How can a nanobody grip a surface where hydrophobic side chains lie among acidic ones, and helices give way to loops? This site on the large ribosomal subunit protein uL23 asks a binder to bury nonpolar atoms while leaving charges and backbone groups with suitable partners. Every structure and binding outcome here is a computer prediction, based on how a model rates the interface.

Target sequence: MNPRNVVIRPVVSEKSYALLAAGKYTFRVHDRAHKTQIRQAVEEIFGVRVLAVRTMNVKPKPKRRGHTSGHRRKWKKAVVQLHPDDSIELFEGQEA

Starting nanobody: QVQLVETGGGLVQAGGSLRLSCAASGRTISDYSMAWFRQAPGTEREFVALINKYGYALYADSVKGRFVISRDNDKNMAYLQMNSLKSEDTAIYYCGASGGSPNILPKRPSDIDYWGQGTQVTVSS

Numbering is sequential along each chain, without an antibody scheme. Each candidate changes the nanobody and is compared with the baseline, the best design so far.

Problem: In CDR2, Y56 packs against target F46 and I88 and hydrogen-bonds to the backbone of E89. What does Y56F do?

Solution: The candidate is predicted to bind far worse, and no reliable pose emerges. Phenylalanine keeps the ring and lacks only the hydroxyl, which suggests that this group's bond to the target backbone helps hold the loop in place.

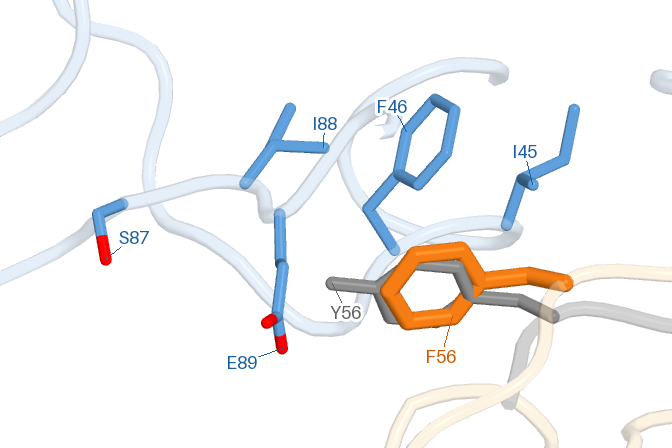
Y56F beside target F46, I88 and E89, with the old side chain gray, the new one orange and target residues blue. Only one of the repeated predictions is pictured each time, with dashes for its possible hydrogen bonds; the description keeps to bonds found in a majority of the models.

Problem: A57, also in CDR2, has no lasting contact with the target. How does A57R fare?

Solution: Predicted affinity increases, and A57R enters the baseline. R57 lies against target Q94 and A96, with hydrogen bonds to Q94 involving each partner's backbone. The pose shifts, bringing binder Y56 against target E89 and Q94, and binder L105 against target F46. Arginine's length and hydrogen-bond donors probably suit this loop, though the repositioning may also contribute.

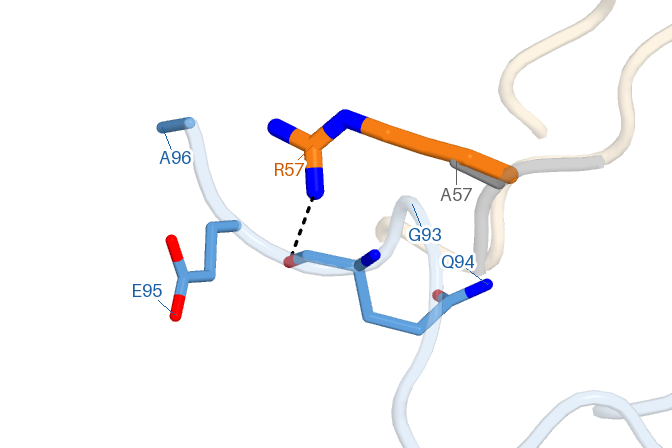
A57R with target G93, Q94, E95 and A96.

Problem: Y59 of CDR2 rests on target G93. What follows from Y59Q?

Solution: Predicted binding is essentially unchanged, so the baseline stays. Q59 only grazes G93, suggesting that an aromatic ring is dispensable here.

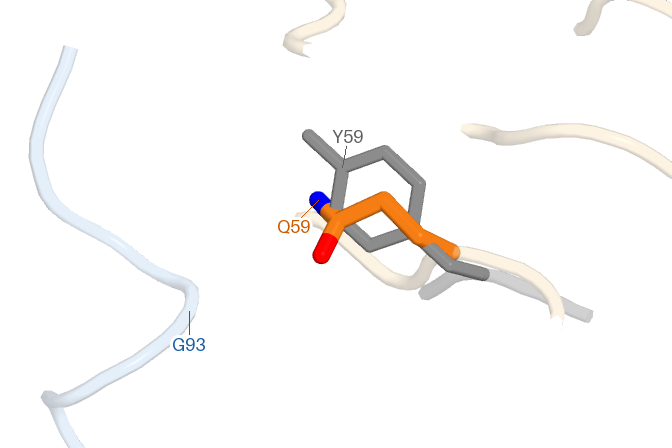
Y59Q beside target G93.

Problem: Y56 now touches target F46, I88, E89 and Q94, still bonding to the E89 backbone. What is the effect of Y56R?

Solution: It is predicted to weaken binding greatly, leaving no dependable pose. A positive charge near E89 looks attractive, but flexible arginine probably cannot reproduce the ring's fit against F46 and I88.

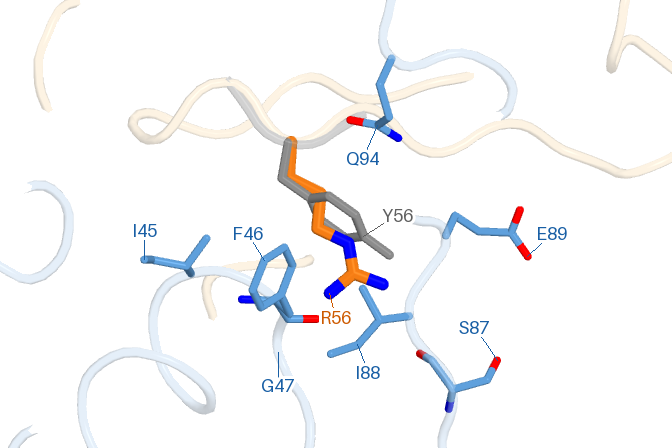
Y56R overlaid on the baseline pose, near target F46, I88, E89 and Q94.

Problem: In CDR3, N103 lies against target E44. How does N103F compare?

Solution: The predicted effect is strongly negative, and the model cannot place the binder with confidence. A bulky nonpolar ring may crowd the acidic E44 or distort CDR3.

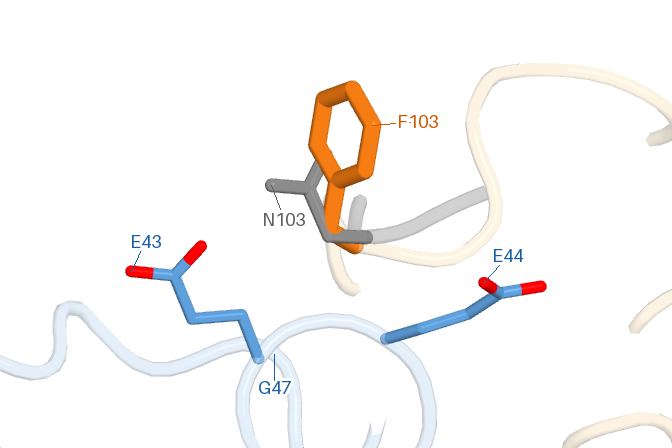
N103F overlaid on the baseline pose, near target E43, E44 and G47.

Problem: L105 of CDR3 covers target F46 and G47. What happens with L105M?

Solution: The candidate is expected to bind about as well, and leucine stays. M105 covers the same residues, as might be expected of a similarly sized hydrophobic side chain. Binder K64 gains contact with target E92, while binder Y56 loses its packing on target Q94 and binder R57 loses a hydrogen bond to it.

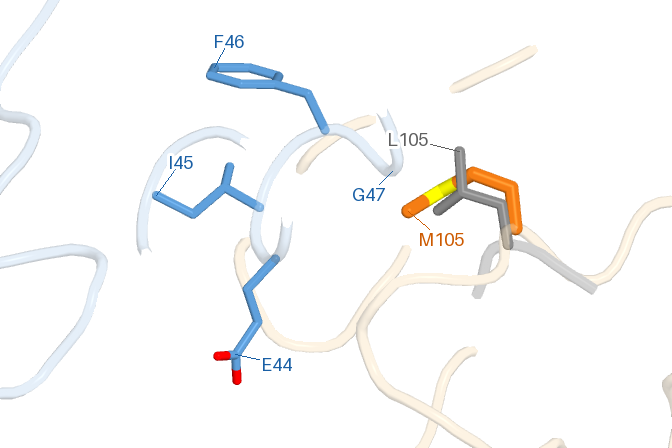
L105M with target F46 and G47.

Problem: Y59 still sits against target G93. What does Y59L bring?

Solution: This candidate is predicted to bind better and becomes the baseline. L59 itself only brushes G93, but the binder's framework engages target E92: K64 packs against it, and the G65 backbone hydrogen-bonds to it. Leucine's compact, nonpolar shape may let this stretch settle closer, a benefit not seen with glutamine.

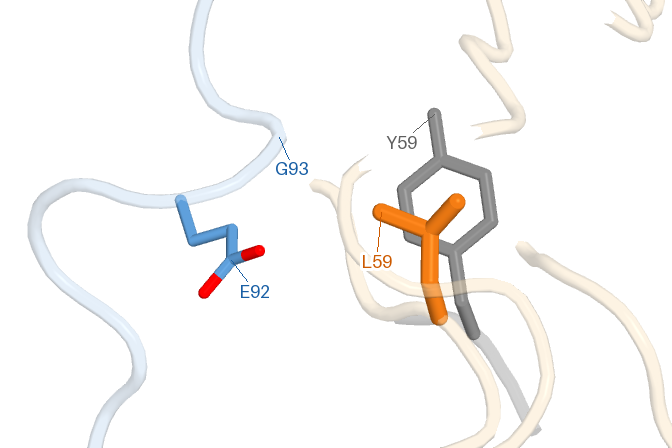
Y59L near target E92 and G93.

Problem: L58 in CDR2 makes glancing contact with target E89. Where does L58V lead?

Solution: Predicted affinity decreases. V58 touches E89 just as lightly, while binder L105 loses its packing on target F46. The local contacts do not explain the result; valine's branching next to the backbone might subtly reshape CDR2.

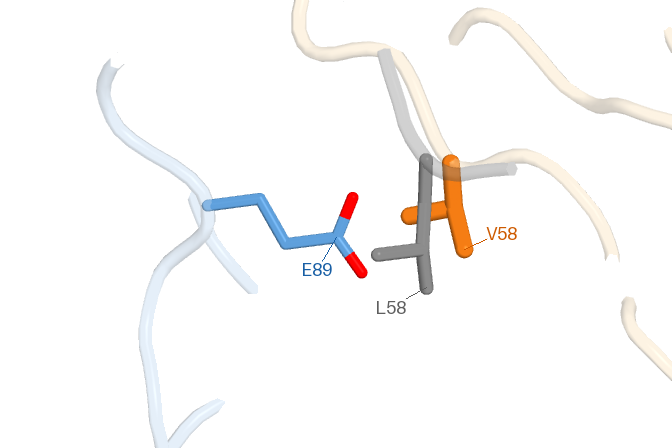
L58V beside target E89.

Problem: Y54 of CDR2 nestles against target P3, R4, E44 and I45. It hydrogen-bonds to E44 and, through its own backbone, to R4. What does Y54R do?

Solution: The change is expected to hurt severely, and no trustworthy pose is found. Arginine could pair with E44, but it gives up the ring that spans these helical residues and brings positive charge near target R4.

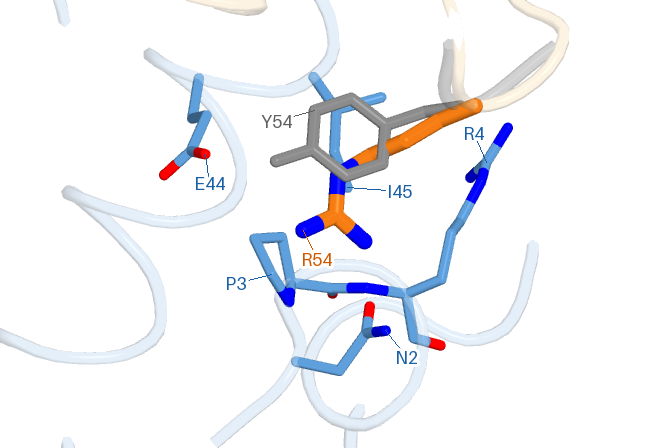
Y54R overlaid on the baseline pose, among target P3, R4, E44 and I45.

Problem: Y56 contacts target F46, I88, E89 and Q94 and bonds to the E89 backbone. How does Y56L fare?

Solution: Predicted affinity falls sharply, with no well-defined pose. Leucine is hydrophobic, but it is shorter than tyrosine and its side chain cannot hydrogen-bond, so it probably leaves the target backbone without a partner.

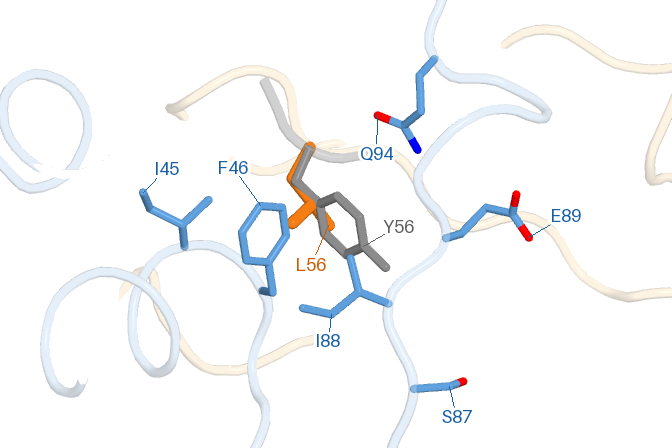
Y56L overlaid on the baseline pose, near target F46, I88, E89 and Q94.

Problem: With Y56 making those same contacts, what comes of Y56N?

Solution: The candidate is predicted to bind much worse, and its placement is uncertain. Asparagine can donate a hydrogen bond, but it likely falls short of target E89 and offers little surface to F46 and I88.

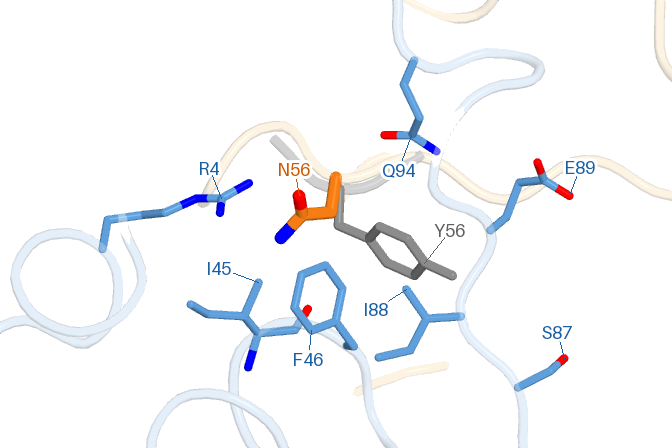
Y56N overlaid on the baseline pose, near target F46, I88 and E89.

Problem: Y56H puts a different polar ring where tyrosine meets target F46, I88, E89 and Q94. What is the result?

Solution: The predicted effect is large and negative, without a convincing pose. Histidine's smaller ring holds its donor closer to the binder's backbone, so the distance and angle of the bond probably matter as well as its presence.

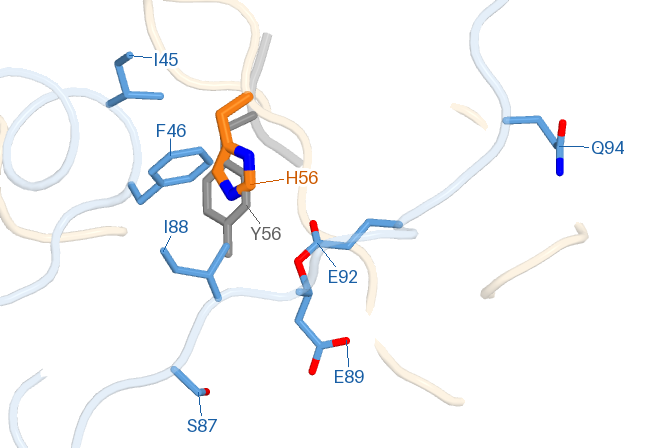
Y56H with target F46, I88, E89 and Q94.

Problem: Y56K exchanges that ring, and its bond to the target E89 backbone, for a long chain ending in an amine. How does it compare?

Solution: It is predicted to weaken binding markedly, and the model settles on no firm arrangement. Lysine has reach and a donor, but presumably lacks the flat, rigid surface that fits against target F46 and I88.

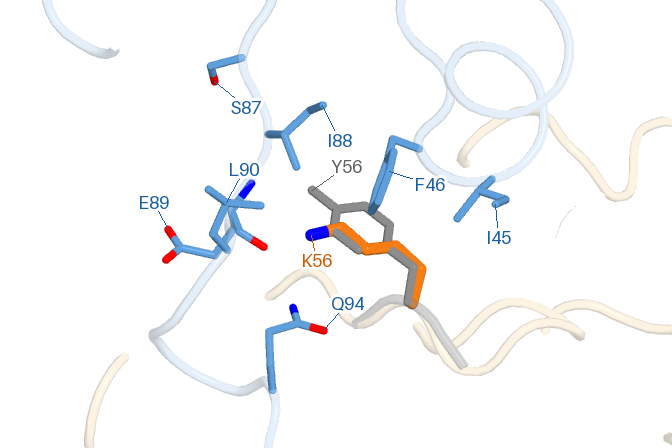
Y56K overlaid on the baseline pose, near target F46, I88, E89 and Q94.

Problem: L105 lies over target F46 and G47. What follows from L105T?

Solution: The change is expected to hurt. T105 scarcely reaches either residue. Binder Y56 also loses its packing on target E89, and binder G65 its bond to target E92. Since methionine is tolerated, threonine is probably too short and polar for this patch.

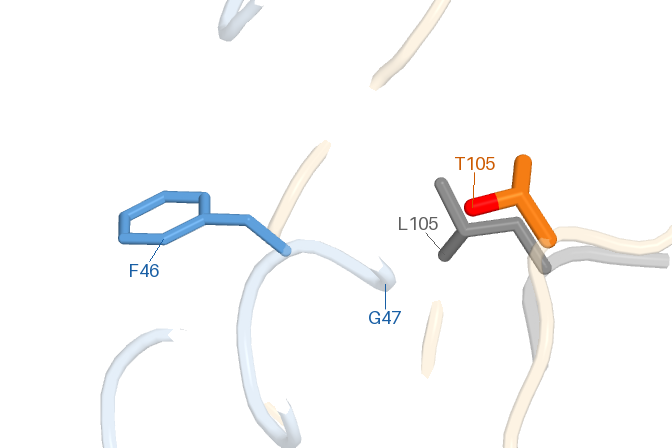
L105T beside target F46 and G47.

Problem: G55 in CDR2 just brushes target Q94. What is the effect of G55D?

Solution: Predicted affinity increases, and G55D joins the baseline. D55 has the same faint contact, so the contacts offer no explanation. Aspartate is common in turns and may steady the loop between binder Y54 and Y56.

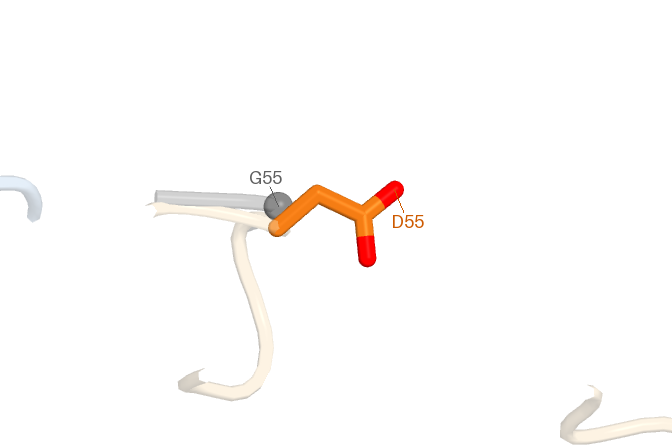
G55D, with no target residue close enough to be drawn.

Problem: In this baseline, Y56 packs against target F46, I88 and Q94 and bonds to the E89 backbone. What does Y56I do?

Solution: The candidate is predicted to bind far worse, yielding no credible pose. Isoleucine keeps its bulk near the backbone and has no side-chain donor, so it likely replaces neither the ring's reach nor the hydroxyl's bond.

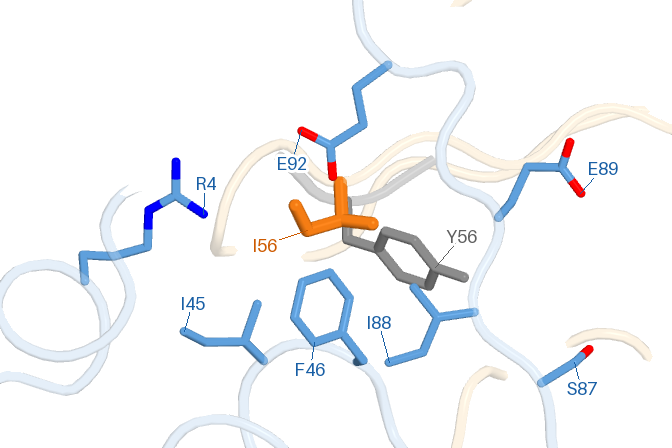
Y56I with target F46, I88 and E89.

Problem: L59 now packs against target G93. How does L59N fare?

Solution: The predicted effect is negative. N59 keeps no steady hold on the target, and binder R57 loses its packing on target G93 and Q94, along with its bond to the Q94 backbone. Leucine may support its neighbor in a way that a short polar side chain cannot.

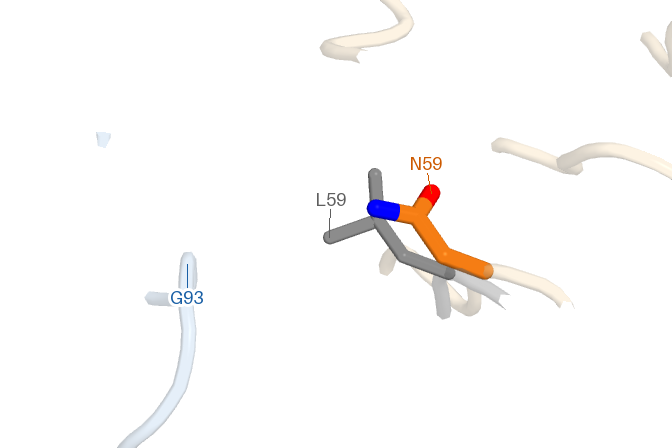
L59N near target G93.

Problem: Y56 retains its contacts with target F46, I88 and Q94 and the E89 backbone. What happens when Y56L is made alongside the baseline's D55?

Solution: Predicted affinity again drops steeply, and the pose is unresolved. Whatever D55 contributes, it does not appear to make up for the missing ring and hydroxyl.

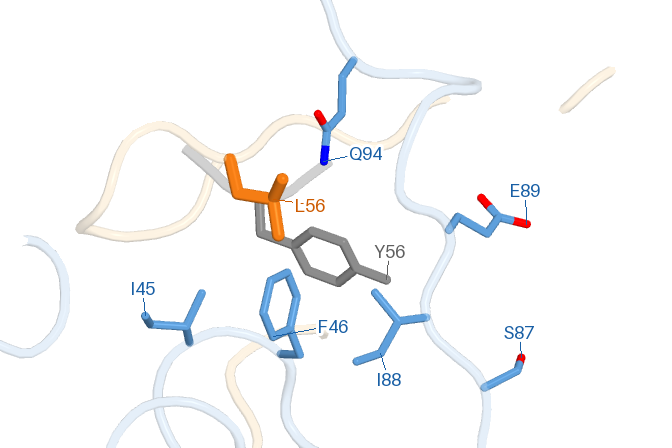
Y56L with target F46, I88, E89 and Q94.

Problem: Y54 lies against target P3, R4, E44 and I45, with hydrogen bonds to R4 and E44. What comes of Y54K?

Solution: The change is predicted to weaken binding greatly, with no reliable pose. Like arginine, lysine removes the ring and adds positive charge near target R4. Either could be responsible, and these candidates cannot separate the two.

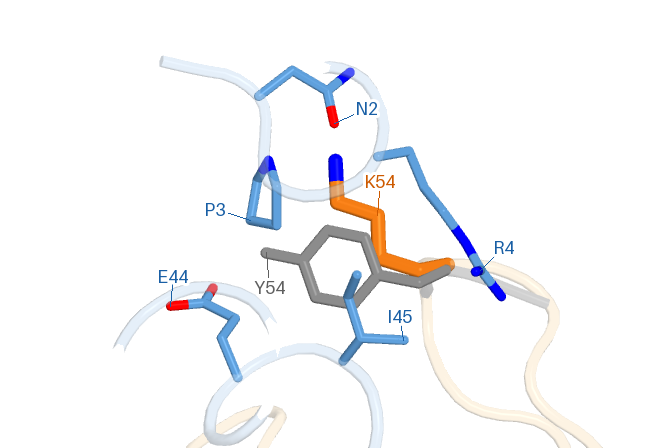
Y54K overlaid on the baseline pose, among target P3, R4, E44 and I45.

The best design overall is G55D + A57R + Y59L. It is predicted to bind far better than the starting nanobody, although its modelled interface is only moderately confident.

Final sequence: QVQLVETGGGLVQAGGSLRLSCAASGRTISDYSMAWFRQAPGTEREFVALINKYDYRLLADSVKGRFVISRDNDKNMAYLQMNSLKSEDTAIYYCGASGGSPNILPKRPSDIDYWGQGTQVTVSS

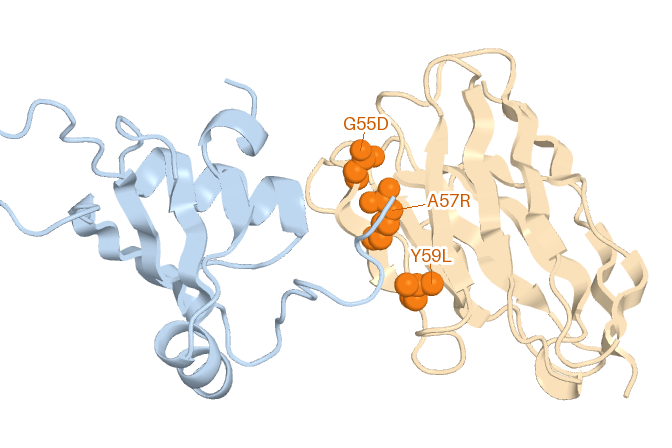
The whole final complex, with the target pale blue, the binder pale orange and the side chains that differ from the start as orange spheres.

The predictions favor an interface centered on the binder's CDR2 tyrosines. Y54 spans target P3, R4, E44 and I45, while Y56 lays its ring against target F46 and I88 and bonds to the E89 backbone. No replacement tried at either position is tolerated, even phenylalanine at 56.

Around them, the predictions favor arginine at binder position 57 to engage target Q94, leucine at 59 beside target G93, aspartate at 55, and a sizeable hydrophobic side chain, leucine or methionine, at 105 near target F46 and G47. Binder N52 bonds to the target I45 backbone, binder P102 packs on target E44, and binder K64 forms a salt bridge with target E89, though these positions are not varied.

The predictions argue against trading either tyrosine for a positive charge, however acidic the site looks. They also disfavor the short polar residues asparagine at binder position 59 and threonine at 105, as well as valine at 58 and a bulky phenylalanine at 103.